The starting design is a nanobody that sits against a mostly looped surface of a YbhB/YbcL family Raf kinase inhibitor-like protein. All structures and changes in binding described here are computed, not measured.

Starting nanobody: QVQLQESGGGLVQPGGSLRLSCAASGSITDLNVVGWYRQAPGKQREPVAISLDAGTMRYAEPVKGRFTISRDNAQNKVYLQMNSLKPEDTAVYYCWLLSLPTKRHSWGQGTQVTVSS

Target: MRRLVLVSAGLLSVLVAQGAEMDLNSQAFRPGGMIPAKYTCDGADISPPLTLPDPPAGTKSFALIMDDPDAPVGTWVHWVIWNIPATTRALEENIPKTASLPNGARQGTNDFKRIGYGGPCPPSGTHRYFFKLYALDTTLNLPPETTKSVLEDTMRGHILVQADLIGKYTR

Computed backbone of the complex, before any changes:
């Protein structure tokens, strides 16, 4: 007699839906597009505007890491920020370069040895800049000297979903 | 603007050694990332070695164990000691500096290194 193999996709569908529904965007450039000079060392060197998604249920905060894997002899970290309130839907351009932000978010140290955003500044050629947004099930208690590696270690086990936005810049 | 001038290039046999020097027109501090790039004929310029500060060095994989970058902040100089040279090391070598406060990049004019029998 006919055997119906029903693979319940219920659990898998929930996990896929959480991952597939979180997108990070910017009004300043399209995914994979060129980052305007305004947000780079050739311009005002301020953070671009970001549109944050609705996070999955259980999200307590966002974190964001911006880095350049195409930098000479290693990845260059441009921005480290955490404890972005889970209700946040936009980061306006030109986030202050301070350890504490009015919304309760915190910023760490980039590879320019500064707190906050440091824009694209490739020595030559076209580099890819990854804006990596993490939805976390907790908030984090980290000092202002926090680097990418410390943030990543502390986030481990707390990441519900990640979204990436890639921009490019040529010099 | 910091101006950079390389010296010490030349012709050397395989297995030989060269030491490149780079003189900077201004102060080199631990707020300057300094390094060496190279460009072989028909290829793109590639990073070779970077000194992030007085104690932190990074090397491209093809030169690890053979090349050593160093800096002398007191004399405003950067060096590249190149040992066990191979024909594939033949290139124009460029000194490079990044000022972390200003994010300005500076490049030297280049010095030719030729590894040939």

Residues are numbered sequentially along each chain, not by an antibody scheme. The binder's CDR3 loop lies across target Trp76, Phe112 and Pro123 and reaches Asp45. Its CDR2 loop and nearby framework cover target Pro72 and Val73, while binder Asp53 forms a salt bridge with target Lys113. Each design is compared with its parent, the best design so far.

What does p.Lys103Asn in CDR3 do? Predicted binding is far weaker, and the mutation is dropped. Binder Lys103 lies against target Cys41, Asp45 and Phe112 and forms a salt bridge with Asp45, although it is also near the like charge of target Lys97. The asparagine design cannot be placed reliably, so its contacts are unknown. A short polar side chain may be a poor substitute for the hydrocarbon stem that lysine lays against Phe112.

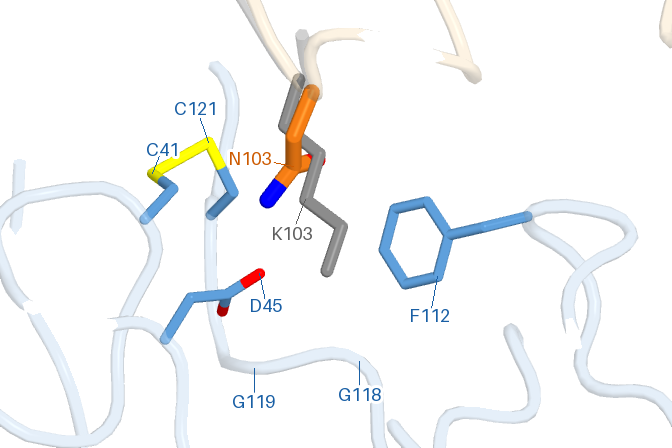
Binder p.Lys103Asn is shown with the old side chain gray, the new one orange, and target residues including Cys41, Asp45 and Phe112 blue. Only one of the repeated predictions is pictured each time, with dashes for its possible hydrogen bonds; some don't hold up in repeat predictions, and the text doesn't count them.

How does p.Arg58Val in CDR2 compare? It scores about level with the parent, which is retained. Valine touches target Val73, as arginine does. Binder Leu52 gains contact with Val73, while the Asp53 salt bridge and some framework contacts with target Pro72 and Val73 disappear. In this parent, arginine seems to offer little that a small nonpolar residue cannot match.

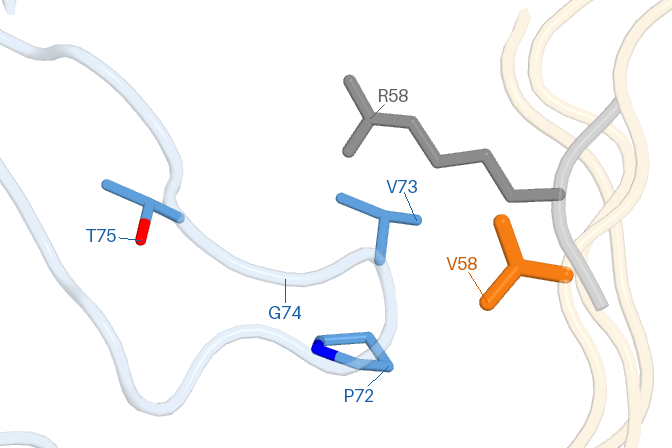
Binder p.Arg58Val appears beside target Pro72, Val73, Gly74 and Thr75.

What follows from p.Tyr59Thr + p.Leu100Ser, in CDR2 and CDR3 respectively? The design is inferior by the score and is set aside. Binder position 59 only grazes target Val73 either way. Leu100 nestles among target Trp76, Phe112 and Lys113, whereas serine keeps only Phe112, adding a hydrogen bond to its backbone. New contacts form elsewhere, including binder Val33 and Leu52 against Trp76. Losing leucine's nonpolar bulk plausibly outweighs these gains, but the two mutations are not tested separately.

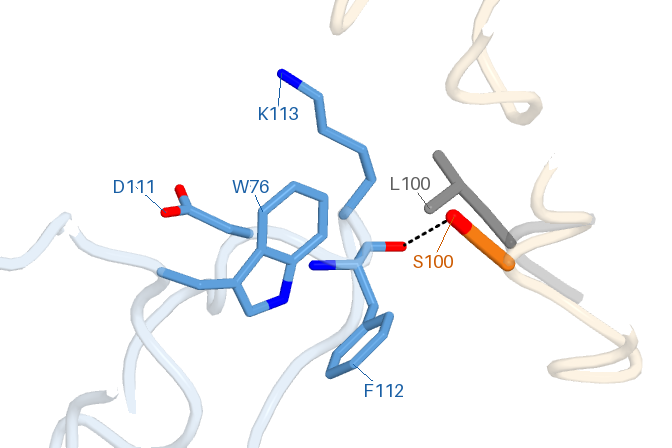
Binder p.Leu100Ser is drawn with target Trp76, Asp111, Phe112 and Lys113.

How does p.Leu100Ile fare at the same CDR3 site? It is predicted to bind far more weakly, so leucine stays. No dependable arrangement of the complex emerges to show what becomes of the contacts with target Trp76, Phe112 and Lys113. Isoleucine matches leucine in size and is similarly hydrophobic, but it branches closer to the backbone, which suggests that shape matters here.

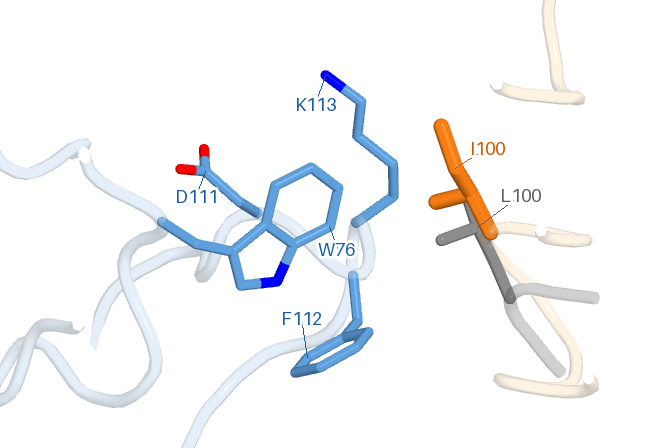
Target Trp76, Asp111, Phe112 and Lys113 are shown around binder p.Leu100Ile.

What is the effect of p.Leu52Pro in CDR2? This design scores above the parent and replaces it. Leucine only brushes target Trp76, and proline only brushes Val73, so the main changes lie elsewhere. Binder Val33 now meets Trp76, Arg58 hydrogen-bonds to the Val73 backbone, and the backbone of Pro101 bonds to target Arg114. Some packing around target Pro72 and Val73 is lost. Proline restricts backbone motion, and it may settle the loop in a way that seats other residues more favorably.

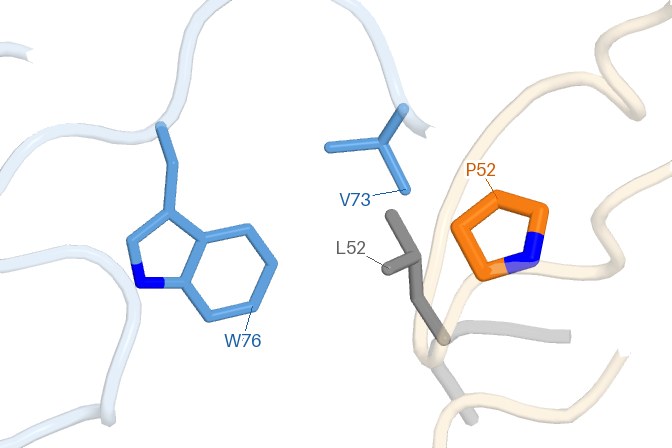
Binder p.Leu52Pro is shown near target Val73 and Trp76.

With Pro52 in place, what comes of p.Trp96Val + p.Thr102Gln in CDR3? The pair scores far below the parent, and neither mutation is kept. Binder Trp96 rests against target Pro123, while Thr102 has only marginal contact with target Arg114. The new design's placement is uncertain. Aromatic rings stack well on proline, so removing tryptophan is the likelier cause, though a contribution from glutamine cannot be excluded.

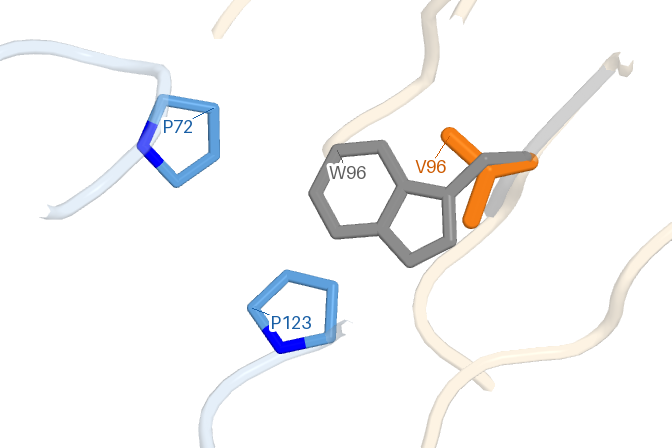
Binder p.Trp96Val is laid onto the parent's pose beside target Pro72 and Pro123.

What happens with p.Leu98Phe in CDR3? Predicted binding is far stronger, and this design becomes the parent. Binder Leu98 leans on target Trp76, whereas phenylalanine meets target Phe112 instead. A broad aromatic ring probably fills the space beside Phe112 better than leucine can, burying nonpolar surface in a ring-to-ring contact.

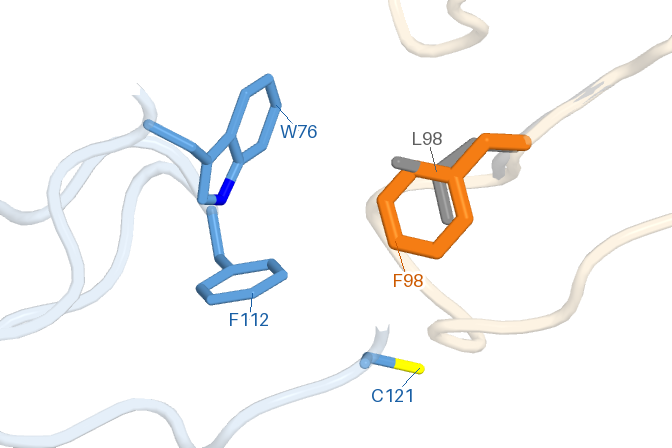
Binder p.Leu98Phe appears with target Trp76, Phe112 and Cys121.

Where does p.His105Arg, further along CDR3, leave the design? It is far inferior by the score, and histidine is retained. In the parent, binder His105 hydrogen-bonds to the backbone of target Cys121 and fits against Pro122 and Pro123. The arginine design yields no trustworthy model of the complex. Arginine can also donate hydrogen bonds, but its long, charged side chain may be unable to combine bonding and close packing as the compact ring does.

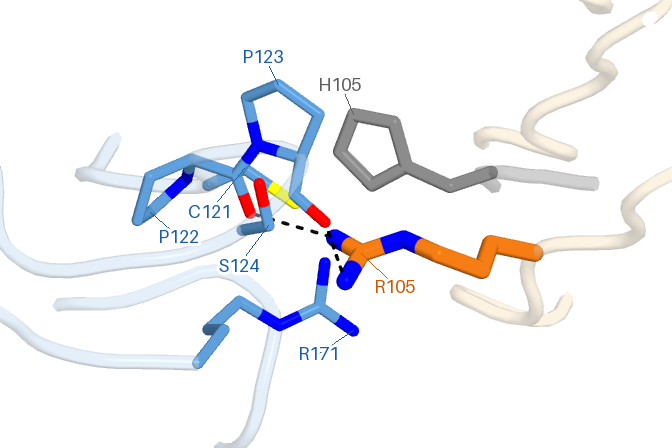
Binder p.His105Arg is drawn near target Cys121, Pro122, Pro123 and Arg171.

How does the CDR3 pair p.Ser99Asp + p.Lys103Leu perform? It is predicted to bind more tightly, and both mutations are carried forward. Binder position 99 has no consistent target contact before or after. At 103, leucine gives up the salt bridge to target Asp45 but stays against Phe112, so that bridge is dispensable in this design. Nonpolar packing may be what this position chiefly needs, which also fits the asparagine result. Still, Asp99 could act indirectly, and neither mutation can be credited alone.

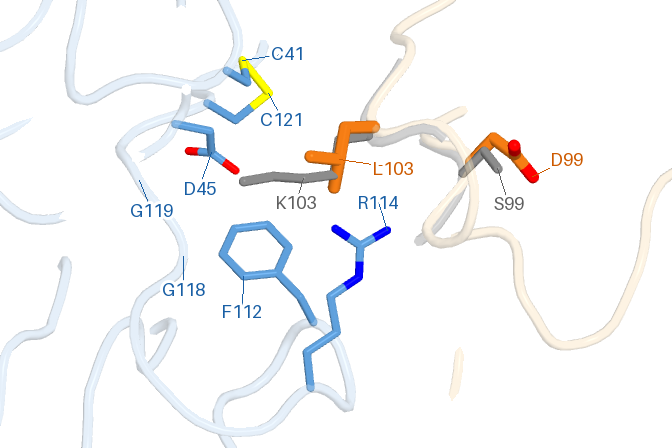
Binder p.Ser99Asp + p.Lys103Leu is shown with target residues including Asp45, Phe112 and Arg114.

On this new parent, what does p.Arg58Phe in CDR2 do? Predicted binding is weaker, and the parent stands. Binder Arg58 both touches target Val73 and hydrogen-bonds to its backbone. Phenylalanine covers Pro72 and Val73, but its side chain cannot make that bond. Binder Ile50 also gains contact with Val73, and Phe98 with target Cys121, yet the extra packing apparently does not repay the lost hydrogen bond.

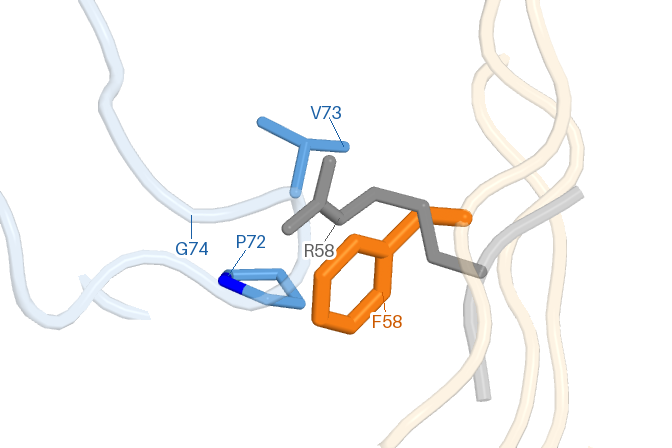
Binder p.Arg58Phe appears beside target Pro72, Val73 and Gly74.

What about p.Arg58Tyr? It scores below the parent and is not kept. The contacts mirror those of phenylalanine, with the ring against target Pro72 and Val73 and the same gains elsewhere. Tyrosine's hydroxyl can donate a hydrogen bond, but none forms to the Val73 backbone, perhaps because the rigid ring holds it out of position.

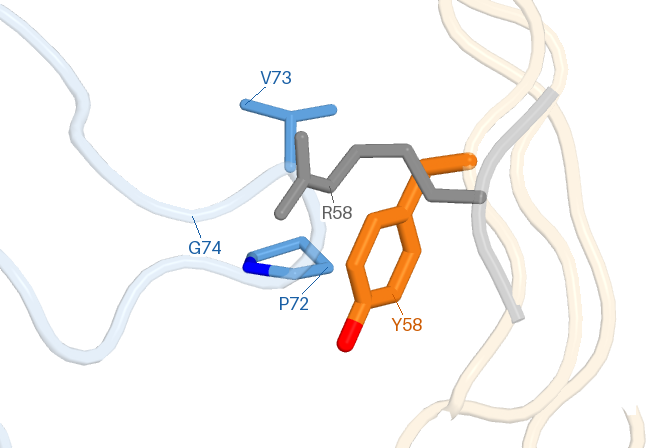
Target Pro72, Val73 and Gly74 are drawn with binder p.Arg58Tyr.

Back in CDR3, how does p.Leu100Thr compare? The design is predicted to bind more weakly, so Leu100 remains. Threonine keeps contact with target Trp76 but loses Phe112 and Lys113, and binder Arg58 loses its bond to the target Val73 backbone. Threonine is smaller and more polar than leucine and, like isoleucine, branches near the backbone. Taken together, the substitutions here suggest that leucine's particular reach and shape let it span this patch.

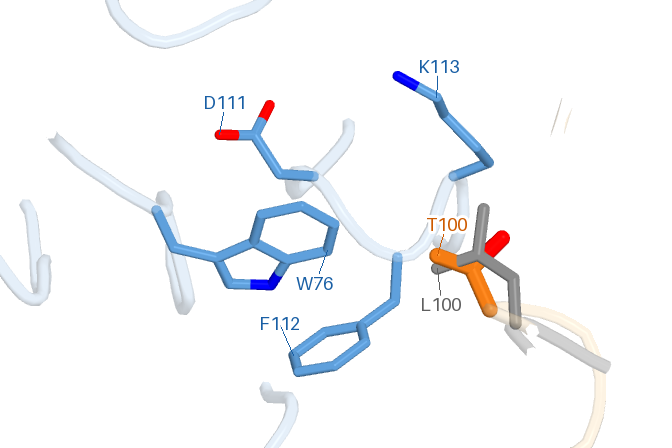
Binder p.Leu100Thr is shown among target Trp76, Asp111, Phe112 and Lys113.

What results from reversing a CDR2 charge with p.Arg58Glu? This design scores far below the parent and is discarded. Glutamate still touches target Val73, and binder Phe98 gains contact with target Cys121, but the hydrogen bond to the Val73 backbone is gone. A carboxylate cannot donate to a backbone carbonyl and may be repelled by its oxygen, which could explain a larger penalty than the uncharged rings incur.

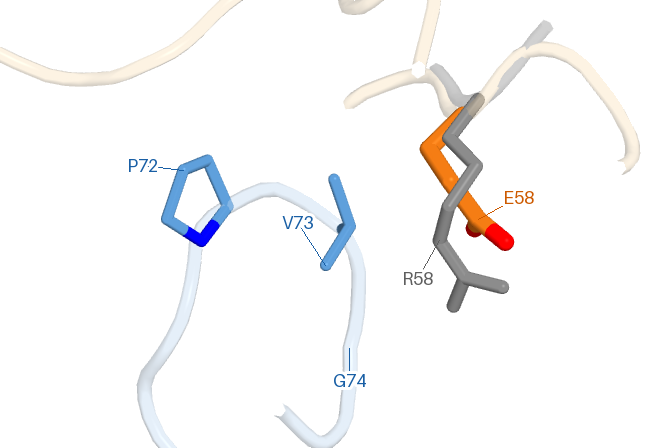
Binder p.Arg58Glu is drawn next to target Pro72, Val73 and Gly74.

What does p.Phe98Val in CDR3 bring? Predicted binding is far weaker, and phenylalanine stays. Binder Phe98 lies against target Phe112 in the parent, but the valine design's position is too uncertain for its contacts to be read. With both leucine and valine well behind phenylalanine, this site seems to need the reach and broad face of a ring.

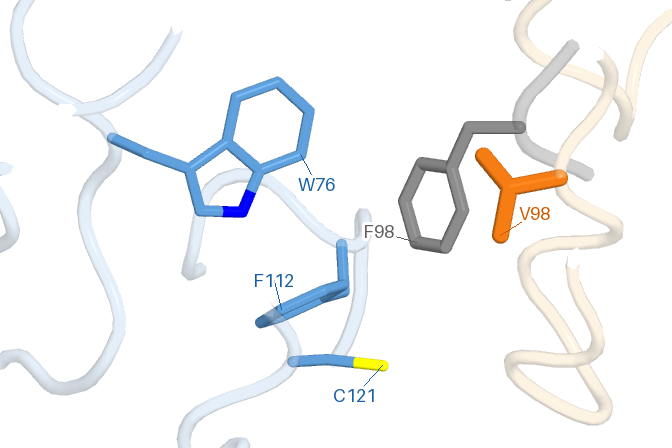
Binder p.Phe98Val appears with target Trp76, Phe112 and Cys121.

How does p.Ala54Glu in CDR2 turn out? Predicted binding is essentially unchanged, and the parent keeps its alanine. Binder Ala54 has no lasting contact with the target, whereas glutamate forms a salt bridge with target Lys113. That lysine already pairs with binder Asp53, and a second partner may add little once the cost of drawing charges away from water is paid.

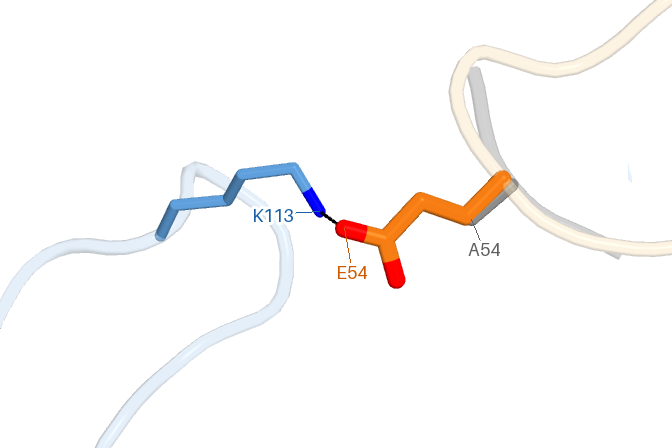
Binder p.Ala54Glu is shown with target Lys113.

What is the outcome of p.Leu103Phe in CDR3? The design is far inferior by the score, so leucine is kept. Binder Leu103 touches only target Phe112, whereas phenylalanine also reaches Cys41, Asp45, Arg114, Gly118 and Cys121. The added contacts do not themselves explain the drop. The ring may crowd the site, or shield charged groups from water without offering them a partner.

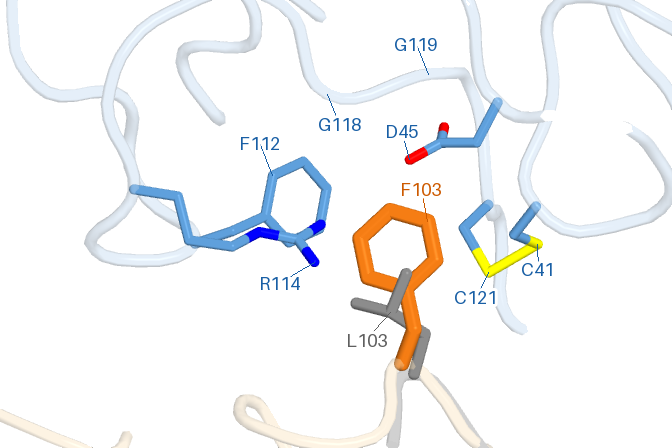
Binder p.Leu103Phe is drawn among target residues including Cys41, Asp45, Phe112 and Arg114.

How does p.Arg58His in CDR2 measure up? It scores about the same as the parent, which keeps its arginine. Histidine preserves both the contact with target Val73 and the hydrogen bond to its backbone. Of the replacements for Arg58 on this parent, it alone keeps that bond and it alone holds level, suggesting that a well-placed donor matters more than a full positive charge.

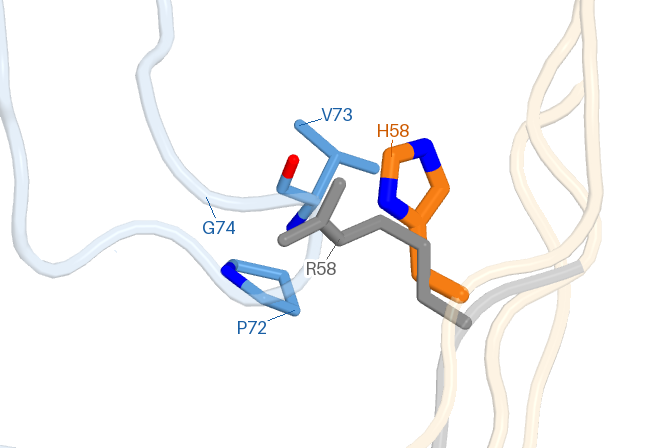
Binder p.Arg58His is shown beside target Pro72, Val73 and Gly74.

The best design overall carries p.Leu52Pro + p.Leu98Phe + p.Ser99Asp + p.Lys103Leu. It is predicted to bind far more tightly than the starting nanobody, and its interface is modelled with confidence.

Final nanobody: QVQLQESGGGLVQPGGSLRLSCAASGSITDLNVVGWYRQAPGKQREPVAISPDAGTMRYAEPVKGRFTISRDNAQNKVYLQMNSLKPEDTAVYYCWLFDLPTLRHSWGQGTQVTVSS

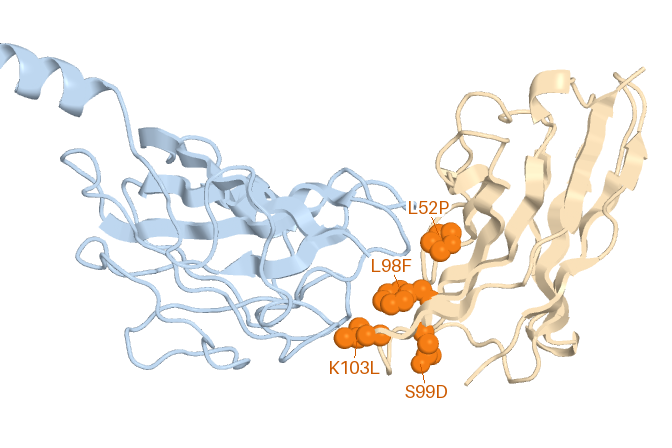
The whole final complex is shown with the target pale blue, the binder pale orange, and the side chains that differ from the start as orange spheres.

Against this target, the predictions favor a CDR3 loop whose side chains closely fit target Trp76, Phe112 and Pro123. That means phenylalanine at binder position 98, leucine at 100, and a compact hydrogen-bonding histidine at 105. They also favor tryptophan at 96 and leucine at 103, the latter alongside Asp99, though both preferences rest on paired mutations. In CDR2, they favor proline at 52 and, in the designs that carry it, arginine or histidine at 58 to bond with the target Val73 backbone.

The predictions disfavor small polar residues at binder positions 100 and 103, side chains that branch near the backbone at 98 and 100, arginine at 105, and glutamate or a large ring at 58. Extra contacts are no guarantee of progress: a second salt bridge to target Lys113 leaves predicted binding unchanged, and phenylalanine at binder position 103 touches more of the target while scoring far below leucine.